# Shaping a minibinder against a response regulator

The target, a response regulator transcription factor from Bacillota: MNILIIEDEYSLADAIAEILKKEKFNINIQTNGEDGENETLTGNYDLILLDVMLPQKNGFEILTSLRKAKIKTPIIMLTAKSEMSDKLNGLENGADDYITKPFSTRELIARIKIILKRANDIEDTSILEFGDLTLDIKNAKVKCKDNEIQISGKELELLEQLLINKNQVSIRENLAQRIWGYENDSEYNNVEVYITFLRRKLNLLQSKVKVKAVRGIGYKLEEKND

The starting binder, 90 residues long: SLLRRVDRFIRQLRRIAPFFRRGPVLLRIGRRLRRARGRDPRRVHRYVRVIYQIMLHEIIRRGTPRLLRVYRRNQGLFRLARRLIRAYRQ

The predicted pose of the binder on its target:
Amino acid sequence: MNILIIEDEYSLADAIAEILKKEKFNINIQTNGEDGENETLTGNYDLILLDVMLPQKNGFEILTSLRKAKIKTPIIMLTAKSEMSDKLNGLENGADDYITKPFSTRELIARIKIILKRANDIEDTSILEFGDLTLDIKNAKVKCKDNEIQISGKELELLEQLLINKNQVSIRENLAQRIWGYENDSEYNNVEVYITFLRRKLNLLQSKVKVKAVRGIGYKLEEKND
Amino acid sequence: SLLRRVDRFIRQLRRIAPFFRRGPVLLRIGRRLRRARGRDPRRVHRYVRVIYQIMLHEIIRRGTPRLLRVYRRNQGLFRLARRLIRAYRQ
């Protein structure tokens, strides 16, 4: 779970981040409202903590801009008591919750967890399936009928992504970014190399599932019909 | 040079940004990237990364036939972005 904190006072943002890291959240801090707004548009975050009192552009202006841009990411506003009273009549300004400063660690964590549970259906799956193929992520095994082989490292990550997107094309650039990040100059070819390795494993399993290349776009799983 | 690569990235971005729903946002960040060029490598890193990720996010989420053709025809820009992100990592 990735949380973005948009707060211009770094010492406060860092204190909040340390509390949330203990709860196993991944935290990014932006001390500039415009940079925070742009960061939100990347689609990398599950929740945003947005301070109202930001230089140049207050947090309500940012909230309005993000919702106008159709961003649905959950947003908790960090407000002063006086700012809350000014906004009570505007309950439909697009925020998911408000927390008045000063707030307790316990209150912050509880509100975050409630919103994240509501926004995300409970999804704790270590088993992914498509056609006759089953991936067991926890045990790093892939199965087809009575056949089973070990799969790990980048091949596991690649197969996982293709199974998550089993009904659509996995964009090649997204596969490269999610699996290899920003590694060496050969990163563009890594996807194709590992697709080849994965095809070999599918053949060993005698699976009806094949990896289809969608020219110039990416890859998808499809089941061969006999 | 890295500065020439940033300039090429900005030029190519300006050419394709109109195809994106968030094209105006991409162009605004591109102007900030131009101002940071040669002055603030941490900001260059951030702006290239954010531009790259905003474009990729829209392609994944909206993927219209027109936008997928833009992606297919401009894969060099995405490769250039990744190289710049790696080169400016701090």
């Amino acid at each position: 779970m990735n949380i973005l904190i948009i707060e211009d006072e770094y010492s406060l943002a860092d204190a909040i981040a340390e509390i949330l890291k203990k709860e196993k959240f991944n935290i990014n801090i932006q001390t500039n409202g415009e940079d925070g707004e742009n960061e939100t548009l990347t689609g990398n975050y599950d929740l945003i903590l947005l301070d109202v009192m930001l230089p140049q552009k207050n947090g309500f202006e940012i909230l309005t801009s993000l919702r106008k841009a159709k961003i649905k990411t959950p947003i908790i506003m960090l407000t002063a008591k006086s700012e809350m009273s000014d906004k009570l009549n505007g309950l439909e300004n697009g925020a998911d919750d408000y927390i008045t400063k000063p707030f307790s660690t316990r209150e912050l964590i509880a509100r975050i967890k409630i919103i994240l549970k509501r926004a995300n259906d409970i999804e704790d799956t270590s088993i992914l399936e498509f056609g006759d193929l089953t991936l067991d992520i926890k045990n790093a095994k892939v199965k087809c009928k009575d056949n089973e082989i070990q799969i790990s490292g980048k091949e596991l990550e690649l197969l996982e992504q293709l199974l998550i997107n089993k009904n659509q094309v996995s964009i090649r650039e997204n596969l490269a970014q999610r699996i290899w990040g920003y590694e060496n100059d050969s990163e563009y070819n890594n996807v194709e190399v590992y697709i080849t390795f994965l095809r070999r494993k599918l053949n060993l399993l005698q699976s009806k599932v094949k990896v289809k290349a969608v020219r110039g776009i990416g890859y998808k799983l499809e089941e061969k019909n006999d | 040079s890295l500065l020439r690569r940033v300039d090429r990235f900005i030029r190519q971005l300006r050419r394709i940004a109109p195809f994106f729903r968030r094209g105006p946002v991409l162009l605004r960040i591109g102007r900030r990237l131009r101002r940071a060029r040669g002055r603030d490598p941490r900001r260059v890193h951030r702006y290239v990364r954010v531009i790259y990720q905003i474009m990729l996010h829209e392609i994944i989420r909206r993927g219209t036939p027109r936008l997928l053709r833009v992606y297919r025809r401009n894969q060099g820009l995405f490769r250039l972005a990744r190289r710049l992100i790696r080169a400016y990592r701090q």

The site has two patches. Binder helices 2 and 3 cover target L41 and T42, beside the acidic E34, D35 and E39. Helices 3 and 4 meet the second patch, which includes target I171, E173, Y182 and I217. Every structure here is modelled, and every effect on binding is computed from those models rather than measured.

Each trial applies its swaps to the best binder so far, called the reference.

## Helices 3 and 4 across the site

Trial 1 makes R46Y and I54N. Binder R46 forms a salt bridge with target D35, while I54 rests on target L41 and T42. Predicted binding drops sharply. No reliable pose emerges, though losing both a charge pair and a hydrophobic contact is a plausible cause.

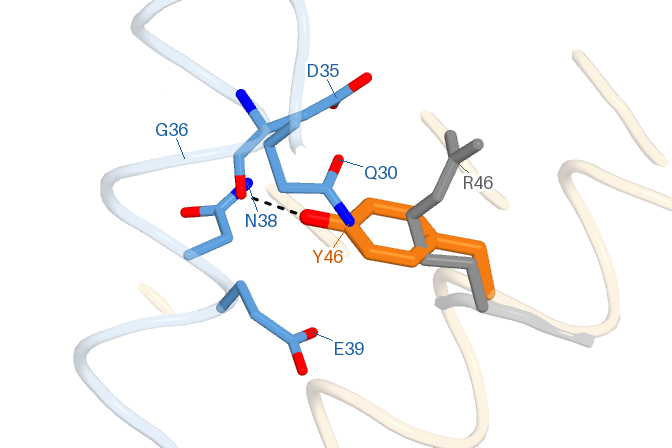
R46Y near target D35, N38 and E39, with the old side chain gray, the new one orange and target residues blue. The close-ups each come from a single predicted structure, whose polar contacts are dashed; the discussion ignores those that don't recur across predictions.

Trial 2 combines F78E and R82K. F78 lies against target E173, and R82 pairs with target E173 and E187 while touching Y182. The modelled grip is looser. The binder shifts, E78 meets target G216, and K82 forms neither salt bridge. An added acid may be unwelcome on this acidic surface.

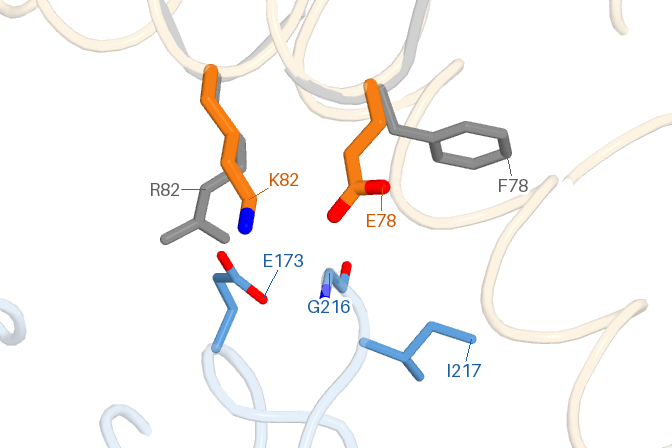
F78E and R82K near target E173, G216 and I217, with the old binder overlaid on the new pose.

Trial 3 tries Q53D and I60T. Q53 touches target T42 and hydrogen-bonds to N44 and Y182, linking the patches; I60 contacts target N174. The predicted interaction strengthens, making this the reference. D53 keeps those bonds and also nestles against target Y182, while T60 makes little contact. A short, acidic side chain may suit the junction, although either swap could be responsible.

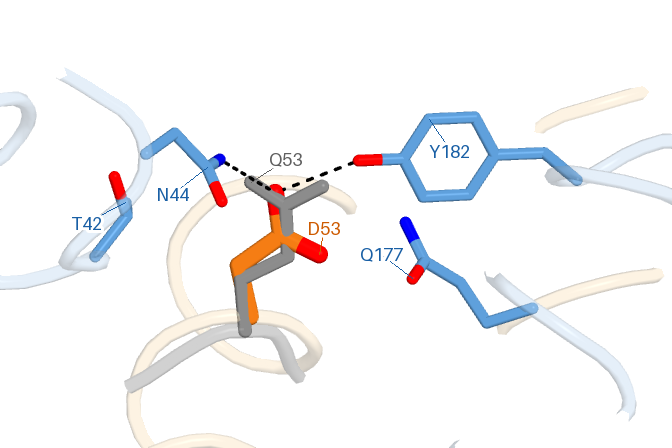
Q53D among target T42, N44, Q177 and Y182.

Trial 4 brings V50E and I85F. V50 sits against target N38 and T42, and I85 against target Y182. The change decreases computed affinity. F85 retains its partner, but E50 has no stable contact and binder I54 loses target T42. Glutamate probably fits poorly where a small hydrophobic group sat.

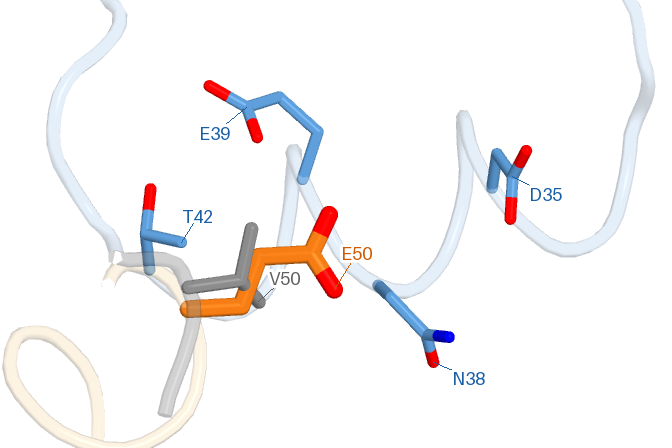
V50E beside target D35, N38, E39 and T42.

Trial 5 introduces Y47W and R72L. Y47 grazes target D35, and R72 leans on target G216. Predicted affinity falls steeply. W47 stays peripheral, while L72 reaches target I217 and binder L68 and Y71 lose it. The leucine may displace more useful packing.

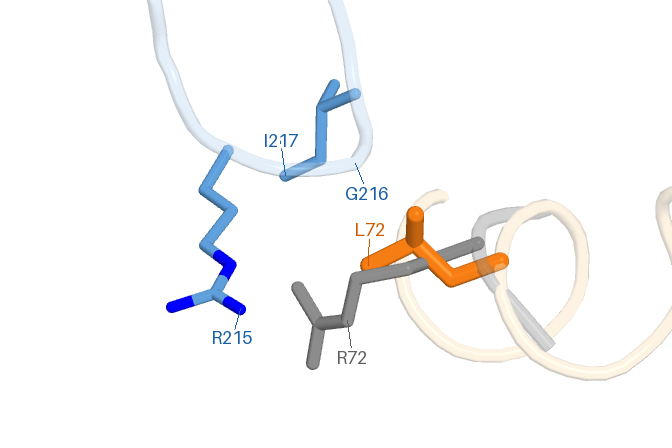
R72L beside target R215, G216 and I217.

## The loop near target L41 and the helical face

Trial 6 makes R22N and L56M. R22 touches target L41 and bonds to the A69 backbone; L56 contacts target E173, N174 and Q177. Predicted binding rises, and both swaps enter the reference. N22 keeps only L41 and M56 only Q177, but binder R72 and R86 gain salt bridges to target E173 and E183. The benefit may come from those indirect adjustments.

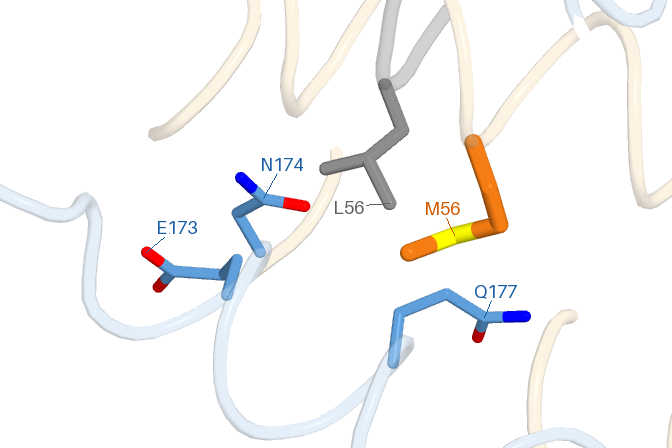
L56M against target E173, N174 and Q177.

Trial 7 pairs Q75N with R82V. In this reference, Q75 hydrogen-bonds to target S186, and R82 engages target Y182 and N184. The computed grip loosens. Both new residues only skim the target, and binder Y52 and M56 lose target Q177 as the pose shifts. The shorter side chains likely lack the necessary reach.

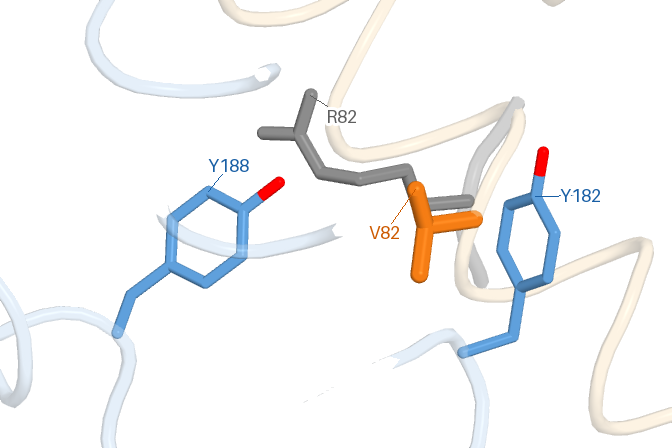
R82V near target Y182 and Y188, with the old binder overlaid on the new pose.

Trial 8 tests R21F and R61E. R21 lies against the similarly charged target K70, while R61 has no lasting partner. The modelled interaction is greatly weakened. F21 meets target A69, E61 stays unengaged, and binder R72 loses its bridge to target E173. The local contacts explain little; reducing the binder's positive charge may hurt against an acidic site.

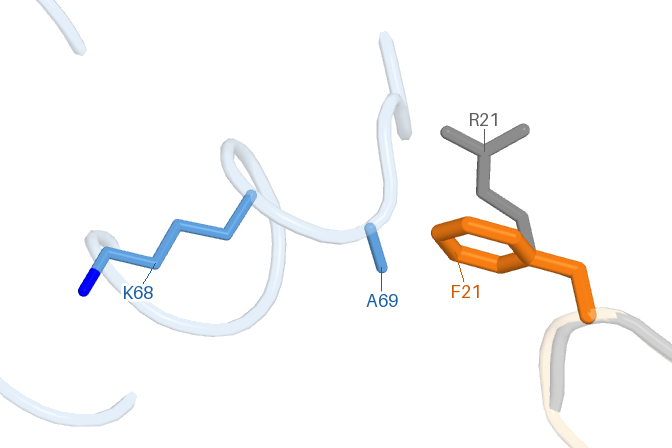
R21F near target K68 and A69, with the old binder overlaid on the new pose.

## Around target Y182 and Q177

Trial 9 combines D53N and R82D. D53 hydrogen-bonds to target N44 and Y182, and R82 to the target N184 backbone. Together they sharply decrease predicted affinity. With no dependable pose, the reason is uncertain, but D82 would bring negative charge toward the target's acids.

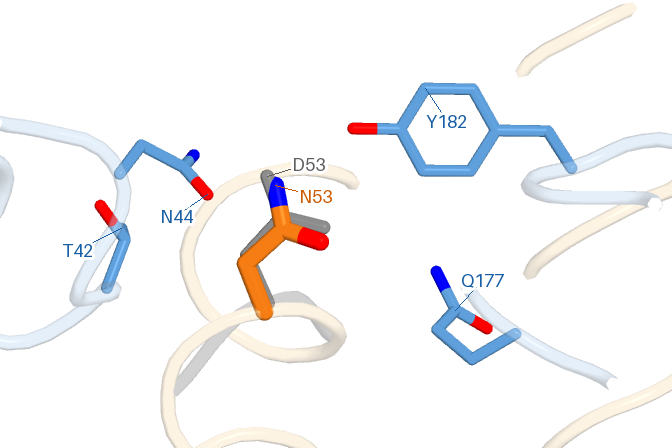
D53N overlaid on the earlier pose, among target T42, N44, Q177 and Y182.

Trial 10 makes D53V and I85T, replacing residues that both touch target Y182. Expected affinity decreases greatly. Again the binder cannot be placed with confidence. Valine cannot make aspartate's side-chain hydrogen bonds, and threonine offers less hydrophobic surface than isoleucine, so both may contribute.

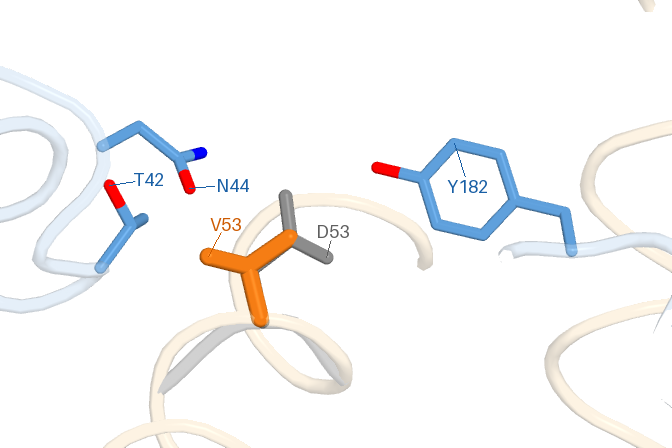
D53V overlaid on the earlier pose, among target T42, N44 and Y182.

Trial 11 tries M56L and G63Q. M56 touches target Q177, while the loop residue G63 has no consistent contact. Computed binding rises, and this becomes the reference. The restored L56 regains target E173 and N174, and Q63 settles against target Q168 and V169, bonding to the latter's backbone. This wider footprint probably helps, though the swaps are not tested separately.

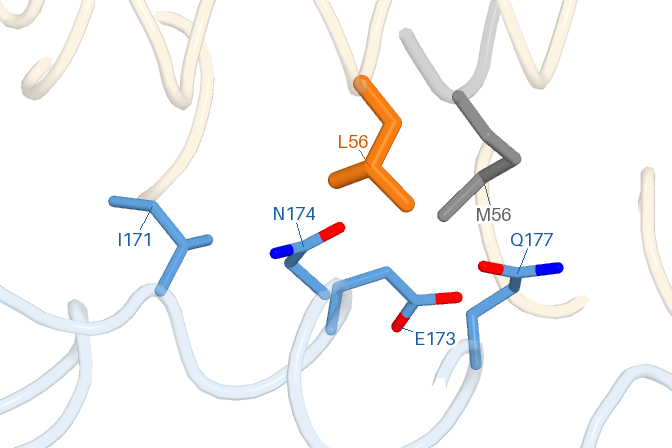
M56L among target I171, E173, N174 and Q177.

Trial 12 introduces D53Y and Y71H. D53 links target N44 and Y182; Y71 spans target I171, E173 and I217. The predicted grip is far looser. Y53 makes contact without the hydrogen bonds, H71 has only a bond to target E173, and binder Y52 loses target E173 and Q177. Both polar fit and hydrophobic cover appear to suffer.

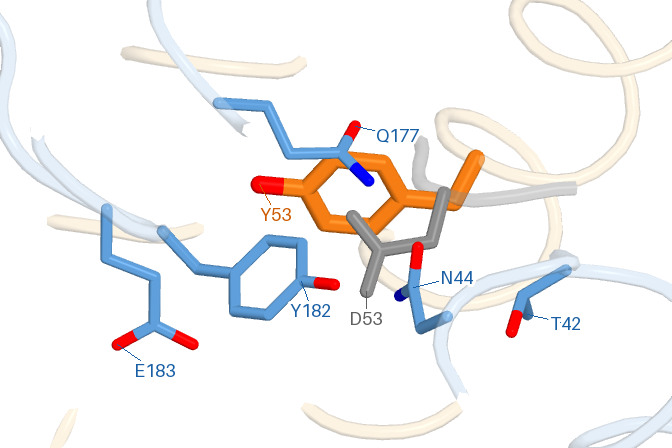
D53Y among target T42, N44, Q177 and Y182.

Trial 13 pairs Y52H with Q75R. Y52 bonds to target E173 and touches Q177 and Y182; Q75 bonds to the target G216 backbone. The modelled interaction is roughly preserved, and the reference stays. H52 bonds to target Q177, while R75 pairs with target E173 but approaches the positive R172. Gains and losses may cancel.

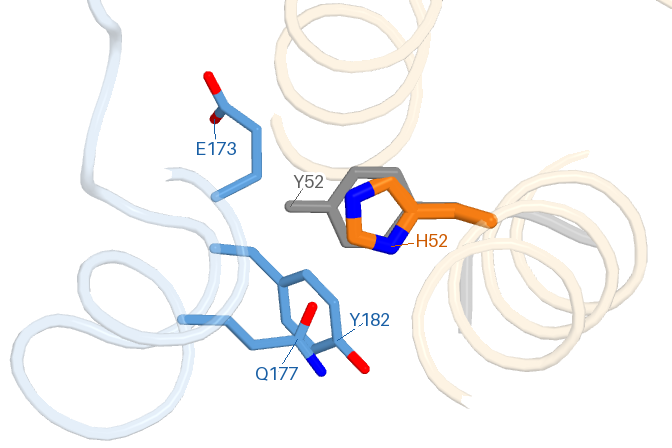
Y52H beside target E173, Q177 and Y182.

## The flanks and the central junction

Trial 14 makes R32N and R49H, replacing arginines that form salt bridges with target E34 and E39. The change greatly decreases computed affinity. Both bridges vanish, H49 bonds to target Y182, and in the shifted pose binder R28 also loses target E34. These charge pairs likely help position the binder.

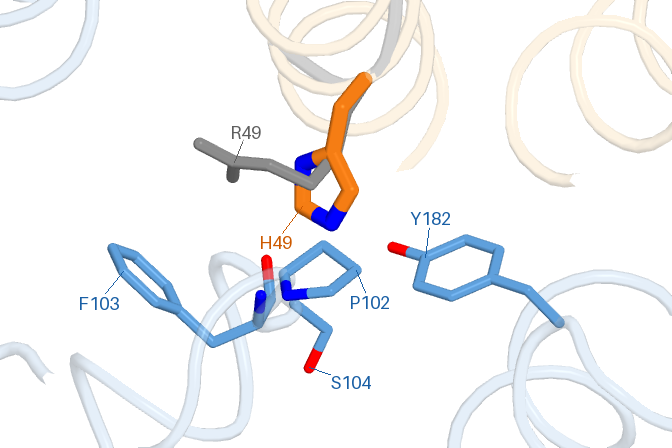
R49H near target F103 and Y182, with the old binder overlaid on the new pose.

Trial 15 tests D53R and Q63N. D53 bonds to target N44 and Y182, and Q63 to the target V169 backbone. Predicted affinity falls steeply. Those bonds survive, but R53 sits near the positive target R178, and binder L56 loses target N174 and Q177. Repulsion and crowding are plausible causes, and N63's reduced packing may add to them.

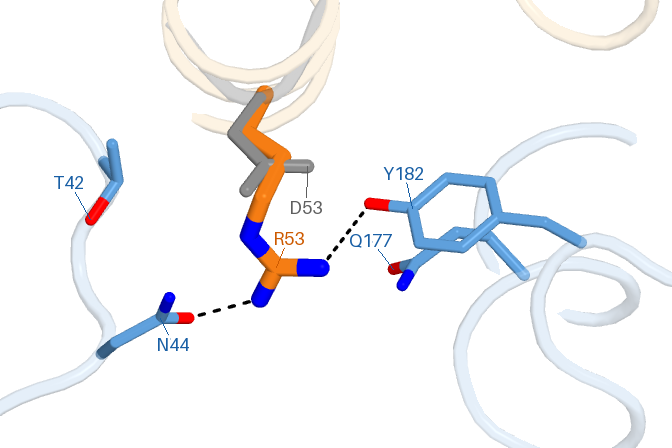
D53R among target T42, N44, Q177 and Y182.

Trial 16 brings I59A and L68A. I59 covers target I171, and L68 covers target I217. Modelled binding drops sharply. The alanines hardly reach those partners while other contacts hold, suggesting that this hydrophobic packing matters in itself.

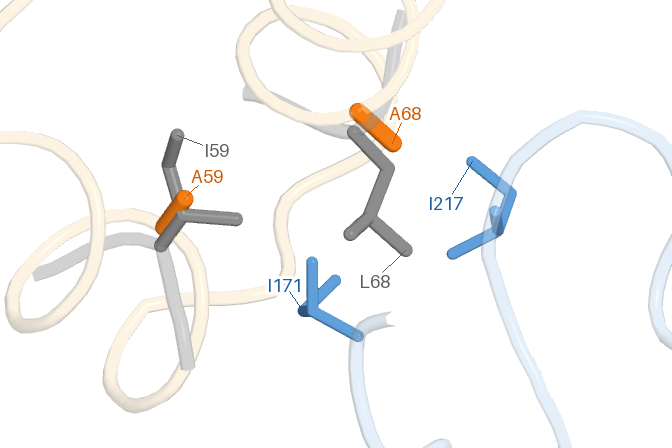
I59A and L68A opposite target I171 and I217.

Trial 17 combines R32K and D53Y. R32 pairs with target E34, and D53 links target N44 and Y182. The predicted grip is looser. K32 bridges target E34 and D35, while Y53 trades aspartate's hydrogen bonds for one to target Q177, which binder L56 loses. Tyrosine again seems too bulky for the junction.

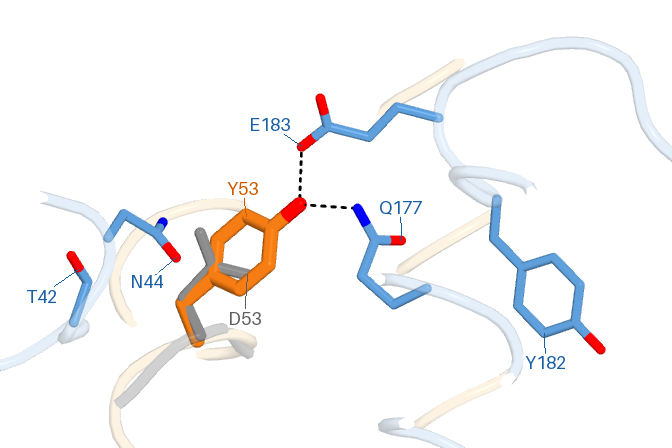
D53Y beside target T42, N44, Q177 and Y182.

## What the target wants

The best design comes from trial 11. It carries R22N, Q53D, I60T and G63Q, and is predicted to bind far better than the start, with a confidently modelled interface.

Its sequence: SLLRRVDRFIRQLRRIAPFFRNGPVLLRIGRRLRRARGRDPRRVHRYVRVIYDIMLHEITRRQTPRLLRVYRRNQGLFRLARRLIRAYRQ

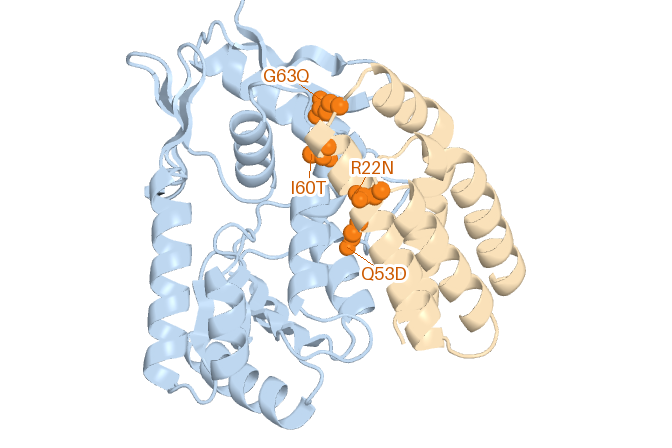
The final complex, with the target pale blue, the binder pale orange and side chains that differ from the start as orange spheres.

Because swaps come in pairs, preferences at single positions are inferences. At the centre, the predictions favor a short, acidic hydrogen-bonding residue at binder position 53, between target N44 and Y182. Every variant replacing that aspartate fares worse. They also favor a loop residue able to reach the target V169 backbone, as binder Q63 does.

Around these, the models prefer hydrophobic side chains at binder positions 50, 54 and 56, with I59, L68 and the aromatic Y71 covering target I171 and I217. Long, positive side chains at binder positions 32, 46, 49 and 82 match target E34, D35, E39 and E173, respectively.

The predictions disfavor removing those charges, adding acids at binder positions 50, 78 or 82, trimming the hydrophobic contacts, and placing a bulky or positive residue at position 53.